User: What is the target, and where does the antibody Fv sit?
Target: MPNRKVHECHLDELNEAHWSLMLMADPDREVISNYLPDCRIFSVNTNGSPIALALLLGAESAYGKKLALSEGEAELINIAVILEQQGKGLAKQLIQHCIEVGRQDGLRSLWIGTGNSSLSQLALYQKMGFRLHHIVPDYFSEYPETIIENGIECLDMLRLQLRFECEVSDVRTEN
Starting Fv: VH: EVQLVESGGGLVQPGKSLKLSCEASGFTFSRYAMHWVRQAPGRGLESVAYIRYDGLIKKYADAVKGRFTVSRDNAKNLLFLQMNILKSEDTAMYYCARLLSPDDYWGQGTMVTVSS VL: DIQMTQSPSSLPASLGDRVTINCQASQDLLDSLNWYQQKPGKAPKLLIYYVDYLADGVPSRFSGSGSGRDSSFTISSLESEDIGSYYCQQSRQLLFTFGPGTKLEIK

Structure prediction before any mutation:
Amino acid sequence: MPNRKVHECHLDELNEAHWSLMLMADPDREVISNYLPDCRIFSVNTNGSPIALALLLGAESAYGKKLALSEGEAELINIAVILEQQGKGLAKQLIQHCIEVGRQDGLRSLWIGTGNSSLSQLALYQKMGFRLHHIVPDYFSEYPETIIENGIECLDMLRLQLRFECEVSDVRTEN
Amino acid sequence: EVQLVESGGGLVQPGKSLKLSCEASGFTFSRYAMHWVRQAPGRGLESVAYIRYDGLIKKYADAVKGRFTVSRDNAKNLLFLQMNILKSEDTAMYYCARLLSPDDYWGQGTMVTVSS
Amino acid sequence: DIQMTQSPSSLPASLGDRVTINCQASQDLLDSLNWYQQKPGKAPKLLIYYVDYLADGVPSRFSGSGSGRDSSFTISSLESEDIGSYYCQQSRQLLFTFGPGTKLEIK
């Protein structure tokens, strides 16, 4: 695998390549513009150009409070990989980095959302320690275009949570 | 260019105190957790302390709890390790580190020798 | 705390050998496992992070694998500059912990 280093970006470094990535995950530029200034921004670059991007939004930010994130929570609100580089572990690398950041920041939990039709993302997130928490039914039904993935209409938002309180005393024993 | 430079090591008698410093440059120090890691001569690496970016959460190895205190001055880009009631088993090279893979940065270390 | 073990503790090998170092954790690391190289008198250097990602500038003869509690580190063809000590390290929970190390020596 090529050596790929995660770079934390300042807001003033962002160009149209970064915007193209963010719009792949969230096609509403106005919505992105509202949360982007409140995010930590992580990229993987080739020759100074981003090939993958992740945005981490904290509960203490203005937009995080607007979303009612609880104290000690954060959300991976935007994650994208350019088409040519998909399936090469870049999303996993960025998510793992954000998990490490959250752990060292003392977060209680980290949130991520995906559509009901996004089966590979759902599998990836669970393998990384996220657990399915709840479903927001019909979240995507107000979108102007029908989204179909894996032959499945994208309708619901699946909310997954990773809890950093997985120390021995905090691990839930179901047996 | 990221740099971490430790200082304050030396020869000290058991029961005495020593304060280590680490000066950081080349990154926004106040946004990152920092670690102290030590290595006794001929031995392996041992984490000693962790401190959150804002200094409000700290964790320590059992061997140093109650004797060592980690702190930071974000305005001056300084990390500290106050070592009290030093014991011979505290003899080690002490490294300051930012341990956030893949962006690992280590200082060159400062040697602490606890001997009568 | 998560306890880390490593085997072997000492590894004499010949140039060109394939060498493998194993690491075990007391609990599932969820891929929060890194490998460090340390040369005498130097700070540790990150070689591999998140089980199998090569750090920047690390030669492709180094590789990692594993899942859950068990991980391994491999040098496909040993070179003279690879002599040193190797440590696994968990980053699954604070305080991070290191394996006891493996000293790699040329026969």
């Amino acid at each position: 695998m090529p050596n790929r280093k995660v770079h934390e970006c300042h807001l003033d470094e962002l160009n149209e390549a970064h915007w193209s990535l963010m719009l792949m995950a969230d096609p509403d530029r106005e919505v992105i513009s509202n949360y982007l200034p409140d995010c930590r921004i992580f990229s993987v670059n080739t020759n100074g150009s981003p090939i993958a991007l992740a945005l981490l939004l904290g509960a203490e930010s203005a937009y995080g409070k607007k979303l009612a994130l609880s104290e000690g929570e954060a959300e991976l609100i935007n994650i994208a990989v350019i088409l040519e580089q998909q399936g090469k572990g870049l999303a996993k690398q960025l998510i793992q980095h954000c998990i490490e950041v959250g752990r060292q920041d003392g977060l209680r939990s980290l949130w991520i959302g995906t559509g009901n039709s996004s089966l590979s993302q759902l599998a990836l997130y669970q393998k990384m320690g996220f657990r399915l928490h709840h479903i927001v039914p019909d979240y995507f039904s107000e979108y102007p275009e029908t989204i179909i993935e894996n032959g499945i209409e994208c309708l619901d938002m699946l909310r997954l949570q990773l809890r950093f309180e997985c120390e021995v005393s905090d691990v839930r024993t179901e047996n | 260019e990221v740099q971490l430079v430790e200082s304050g090591g030396g020869l000290v008698q058991p029961g005495k105190s020593l304060k280590l410093s680490c000066e950081a440059s080349g990154f926004t120090f106040s946004r990152y957790a920092m670690h102290w890691v030590r290595q006794a001569p001929g031995r392996g690496l041992e984490s000693v302390a962790y401190i959150r970016y804002d200094g409000l959460i700290k964790k320590y190895a059992d061997a140093v709890k109650g004797r060592f205190t980690v702190s930071r001055d974000n305005a001056k880009n300084l990390l500290f390790l106050q070592m009290n009631i030093l014991k011979s088993e505290d003899t080690a090279m002490y490294y300051c580190a930012r341990l956030l893979s893949p962006d690992d940065y280590w200082g060159q270390g400062t040697m602490v020798t606890v001997s009568s | 705390d998560i306890q880390m073990t490593q085997s072997p503790s000492s590894l004499p090998a010949s140039l060109g050998d394939r060498v493998t170092i194993n690491c075990q954790a007391s609990q599932d690391l969820l891929d929060s496992l890194n490998w460090y190289q340390q040369k005498p008198g130097k700070a540790p250097k990150l070689l591999i992070y998140y089980v199998d990602y090569l750090a920047d500038g690390v030669p492709s003869r180094f590789s990692g694998s594993g899942s859950g509690r068990d991980s391994s580190f491999t040098i496909s063809s040993l070179e003279s500059e690879d002599i040193g000590s190797y440590y696994c390290q968990q980053s699954r929970q604070l305080l991070f912990t290191f394996g006891p190390g493996t000293k790699l020596e040329i026969k």

Model: It is a Pseudoteredinibacter enzyme resembling RimI, the ribosomal protein S18 acetylase. The site centres on helical residues from Lys92 to Asp105, plus the N-terminal loop. All structures and binding effects here are computed, not measured. Numbering is sequential along each chain; binder residues are marked VH or VL, and unmarked ones are the target's.

User: What does VH R31N + S101V do?

Model: VH Arg31 forms a salt bridge with Glu8, though near the like-charged Arg40, and the VH Ser101 backbone hydrogen-bonds to His97. Predicted binding is far weaker. VH Asn31 has no steady partner and VH Val101 only grazes His97, so losing both polar links may be the cause.

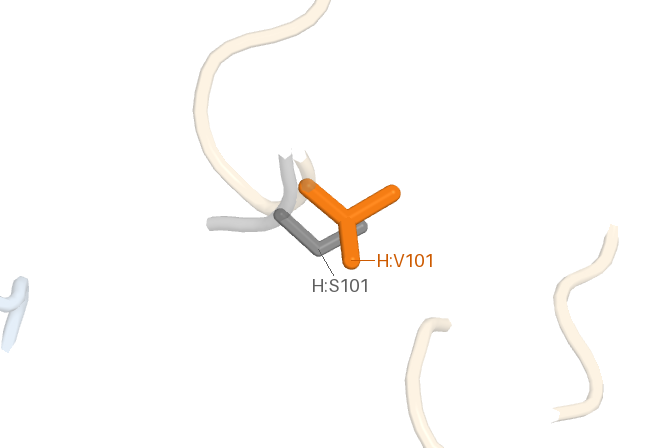
VH S101V, old side chain gray and new orange, with target residues (blue in close-ups) too distant to appear. Each close-up shows one of several predicted models, with close polar atoms joined by dashes; the description keeps to bonds found in a majority of the models.

User: And VH D103P + VL Y50M?

Model: VH Asp103 pairs with Lys5, while VL Tyr50 rests against Gln96 and His97. The variant is much less likely to bind, by the model. No reliable pose emerges, though proline necessarily gives up the salt bridge and may distort CDR-H3.

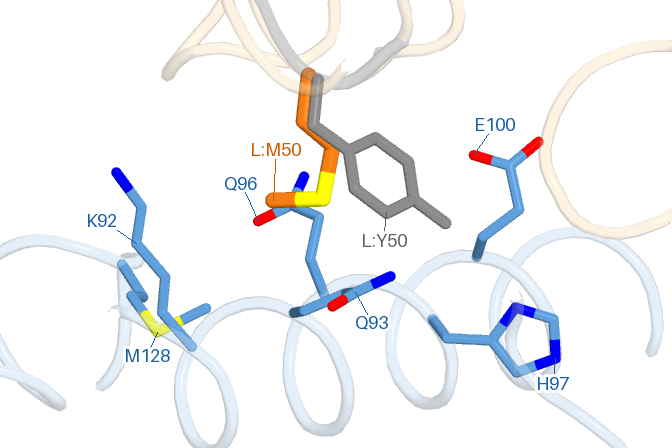
VL Y50M overlaid on the reference pose, near Gln96 and His97.

User: What about VH H35R + VH L99E + VL Y49H?

Model: VH His35 and the VH Leu99 backbone hydrogen-bond to Gln104; framework VL Tyr49 bonds to Gln93 and the Arg4 backbone. The combination is predicted to be very damaging. Its placement is uncertain, but two long, charged side chains may disturb the fit around Gln104.

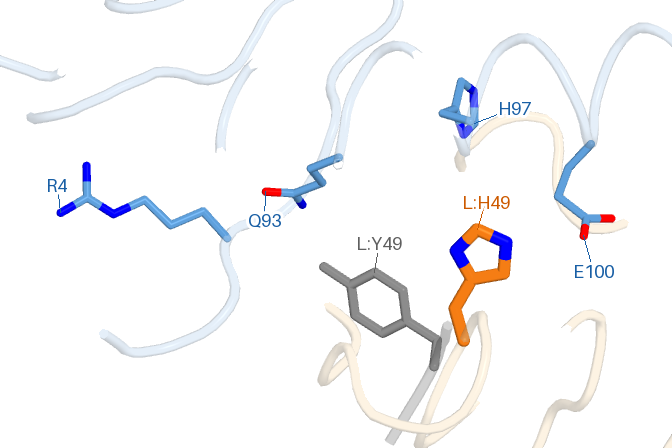
VL Y49H beside Arg4, Gln93, His97 and Glu100.

User: How does VH R52K + VL R92F fare?

Model: VH Arg52 lies against Asp105 and bonds to its backbone. VL Arg92 makes a backbone hydrogen bond to Arg103, bringing two positive charges close. This is a better predicted binder and becomes the reference. VH Lys52 still touches Asp105, and VL Phe92 keeps the backbone bond. Relief of repulsion is plausible, although neither replacement is tested alone.

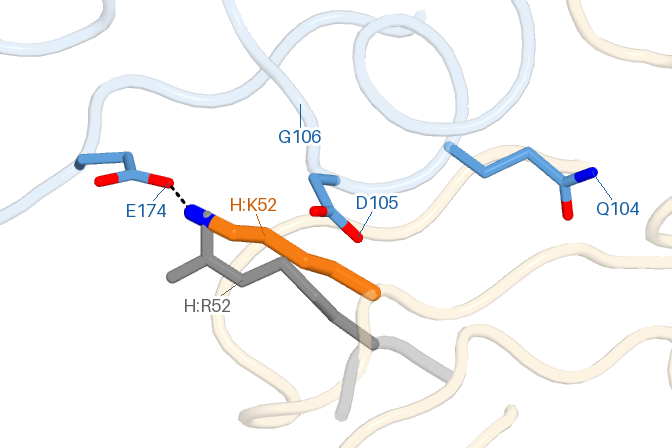
VH R52K beside Gln104, Asp105 and Gly106.

User: What happens with VH K59F + VL D31V + VL F96L?

Model: In the reference, VH Lys59 touches Asp170, VL Asp31 pairs with Lys92, and VL Phe96 leans on Gln104. Predicted binding is much weaker. There is no dependable pose; removing a salt bridge and shrinking the surface against Gln104 could both contribute.

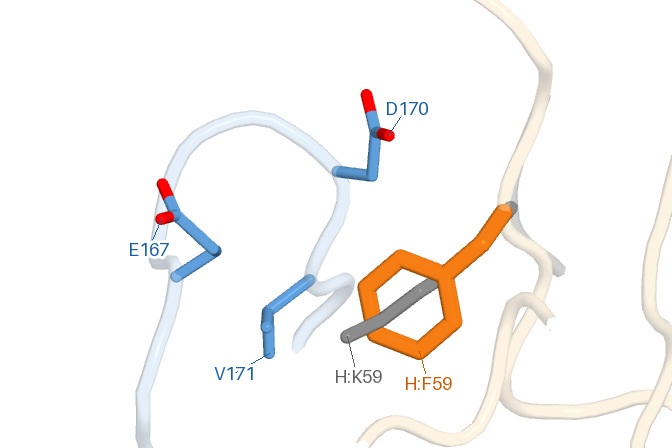
VH K59F overlaid on the reference pose, near Glu167, Asp170 and Val171.

User: And VL L30I + Y50I?

Model: The VL Leu30 backbone bonds to Gln96, and VL Tyr50 covers Gln96 and His97. The pair is expected to help and is carried forward. VL Ile30 settles against Met128 and Gly129, VL Ile50 stays on Gln96, and VH Tyr32 gains a hydrogen bond to Glu8. Compact, branched side chains may fit this surface better.

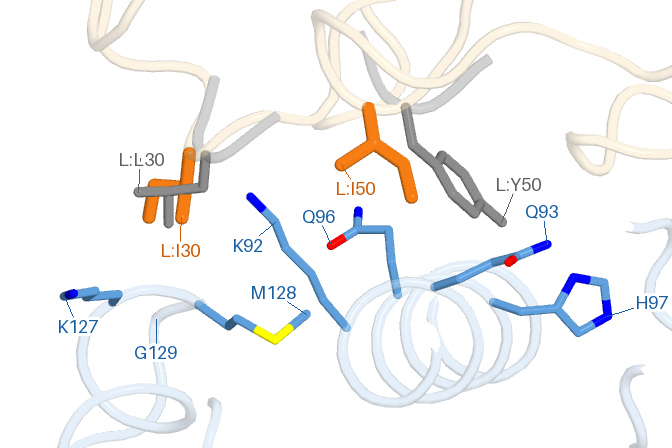
VL L30I + Y50I with Gln96, His97, Met128 and Gly129.

User: What about VH Y32A + VL I30L?

Model: VH Tyr32 holds that Glu8 bond, and VL Ile30 meets Met128 and Gly129. Predicted binding is about the same, so the reference stays. VH Ala32 has no steady contact, VH Arg31 also loses Glu8, and VL Leu30 merely brushes the target. This suggests that neither the Glu8 links nor the Met128 packing is essential.

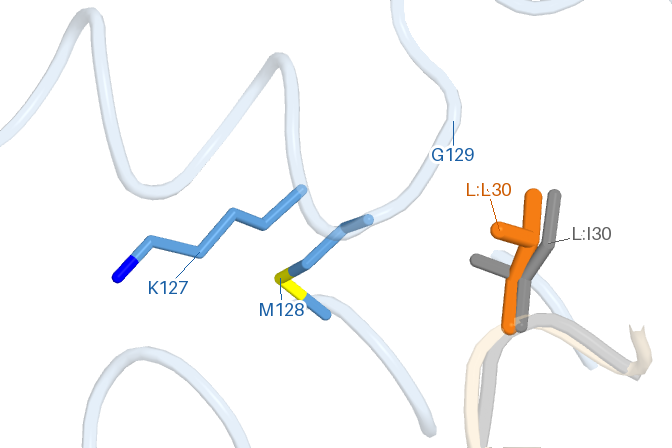
VL I30L beside Lys127, Met128 and Gly129.

User: And VH Y32A + VH P102G + VL L54I?

Model: VH Tyr32 bonds to Glu8, VH Pro102 sits against Val6, and VL Leu54 has no lasting contact. The variant is more likely to bind, by the model, and becomes the reference. VH Gly102 grazes Lys5, VL Ile54 remains uninvolved, and the Glu8 links disappear. VH Ser101 trades its His97 bond for packing against Glu100. Glycine may let CDR-H3 resettle, but the contacts do not clearly explain the gain.

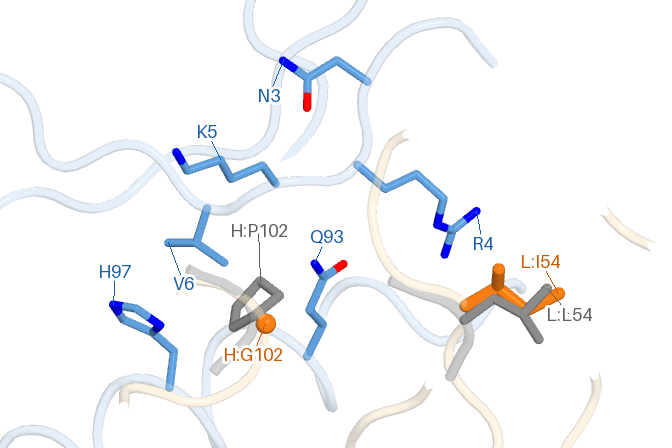
VH P102G + VL L54I near Arg4, Lys5, Val6 and His97.

User: What does VH A33I + I57T do?

Model: VH Ala33 lies against Gln104, and VH Ile57 just reaches Gly106. The pair is expected to hurt badly. The model finds no convincing placement; isoleucine may be too bulky beside Gln104.

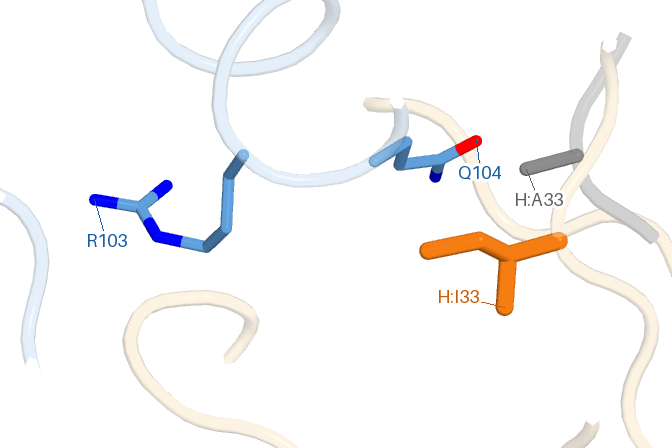
VH A33I beside Arg103 and Gln104.

User: How about VH Y53A + L100P?

Model: VH Tyr53 rests on Asp105, while VH Leu100 spans His97, Glu100 and Val101. This is a far poorer predicted binder. VH Ala53 loses contact, VH Pro100 offers only a backbone bond to Gln104, and VH Ser101 lets go of Glu100. Lost packing along the helix probably outweighs a new salt bridge from VH Lys65 to Asp170.

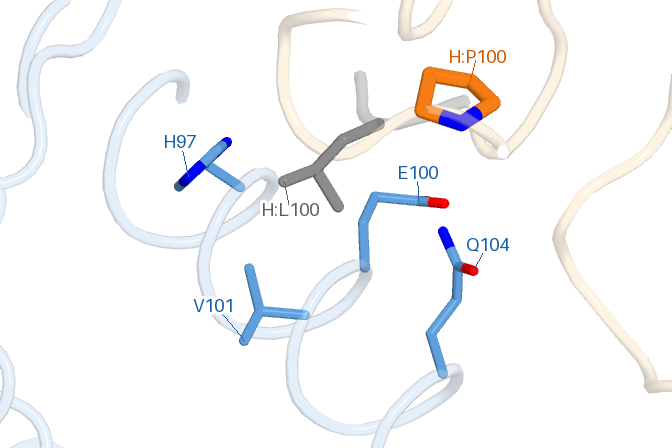
VH L100P with His97, Glu100, Val101 and Gln104.

User: And VH L56P + VL Y49F?

Model: VH Leu56 has no steady partner, and VL Tyr49 hydrogen-bonds to Gln93. The replacements are predicted to be tolerated, with little change, and the reference stays. VH Pro56 is likewise uninvolved, while VL Phe49 lies against Gln93, suggesting that the ring suffices without its hydroxyl.

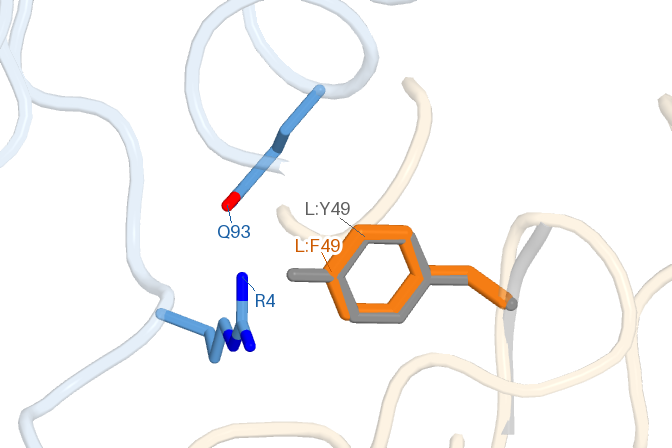
VL Y49F beside Arg4 and Gln93.

User: What happens with VH A33P + Y53M?

Model: VH Ala33 contacts Gln104, and VH Tyr53 contacts Asp105. Predicted binding is weaker. VH Pro33 still meets Gln104, but VH Met53 only skims Asp105 and VL Leu94 loses Arg103. Looser packing may be responsible, even though VH Arg31 regains Glu8.

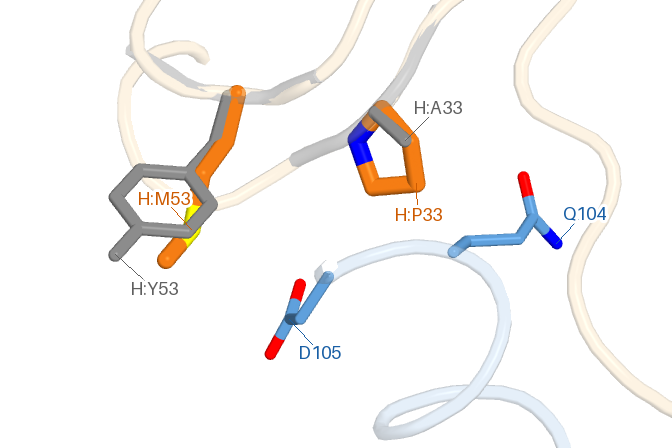
VH A33P + Y53M with Gln104 and Asp105.

User: What about VL S32A + I50Y?

Model: VL Ser32 hydrogen-bonds to Gln96, which VL Ile50 also touches. The variant is a poorer predicted binder. VL Ala32 loses that bond. VL Tyr50 bonds to Glu100 and the Gln96 and His97 backbones, but VL Ser91 loses Glu100. The new bonds apparently do not repay those lost by the two serines.

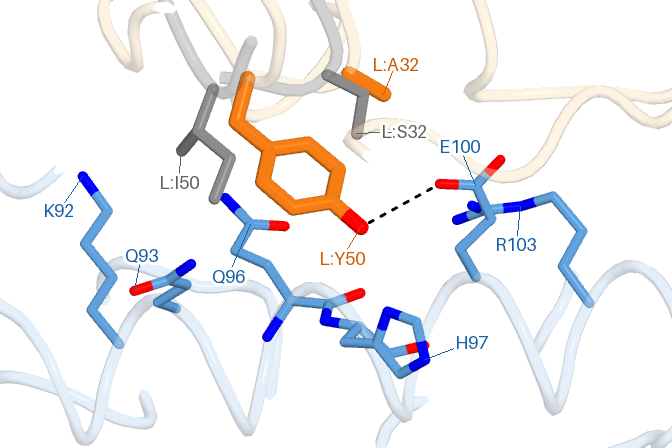
VL S32A + I50Y near Gln96, His97 and Glu100.

User: And VH Y105R + VL S91E?

Model: VH Tyr105 lightly touches Lys5. VL Ser91 hydrogen-bonds to Glu100 and, through its backbone, to Arg103. This is predicted to be severely damaging. No trustworthy pose results, but a longer, acidic side chain could crowd and repel Glu100.

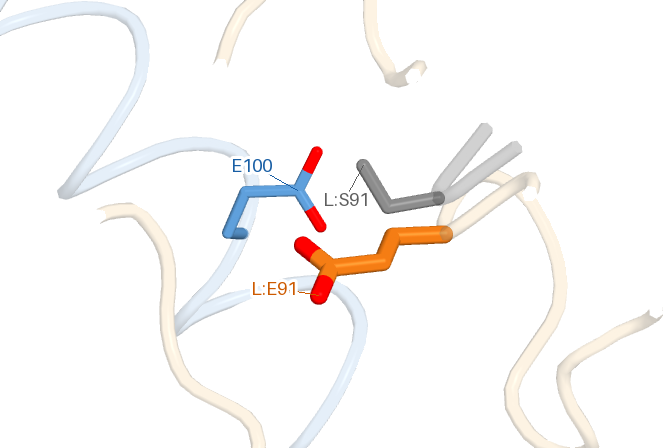
VL S91E beside Glu100.

User: Which design is best overall?

Model: The one carrying VH Y32A + R52K + P102G and VL L30I + Y50I + L54I + R92F. It is a far better predicted binder than the start, with a confidently modelled interface.
Final Fv: VH: EVQLVESGGGLVQPGKSLKLSCEASGFTFSRAAMHWVRQAPGRGLESVAYIKYDGLIKKYADAVKGRFTVSRDNAKNLLFLQMNILKSEDTAMYYCARLLSGDDYWGQGTMVTVSS VL: DIQMTQSPSSLPASLGDRVTINCQASQDLIDSLNWYQQKPGKAPKLLIYIVDYIADGVPSRFSGSGSGRDSSFTISSLESEDIGSYYCQQSFQLLFTFGPGTKLEIK

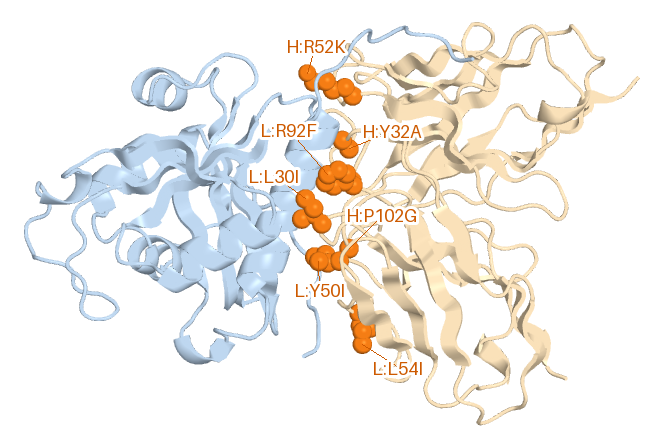
The final complex, target pale blue and binder pale orange, with replaced side chains as orange spheres.

User: What does this target want from a binder?

Model: The predictions favor a close fit around Gln104: small VH Ala33, hydrogen bonds from VH His35, VH Tyr50 and the VH Leu99 backbone, and nonpolar cover from VL Leu94 and VL Phe96. Along the helix, they favor hydrophobic VH Leu100 and VL Ile50, aromatic VH Tyr53 on Asp105, and the small hydroxyl side chains of VL Ser32 and VL Ser91 facing Gln96 and Glu100. Charges complement the target, with VH Asp103 at Lys5, VL Asp31 at Lys92, and neutral VL Phe92 beside Arg103.

Because replacements come in groups, single-position lessons are inferences. The Glu8 contacts look dispensable, but the predictions argue against bulk or charge around Gln104, acid beside Glu100, losing the lysine salt bridges, and proline in place of VH Leu100 or VH Asp103.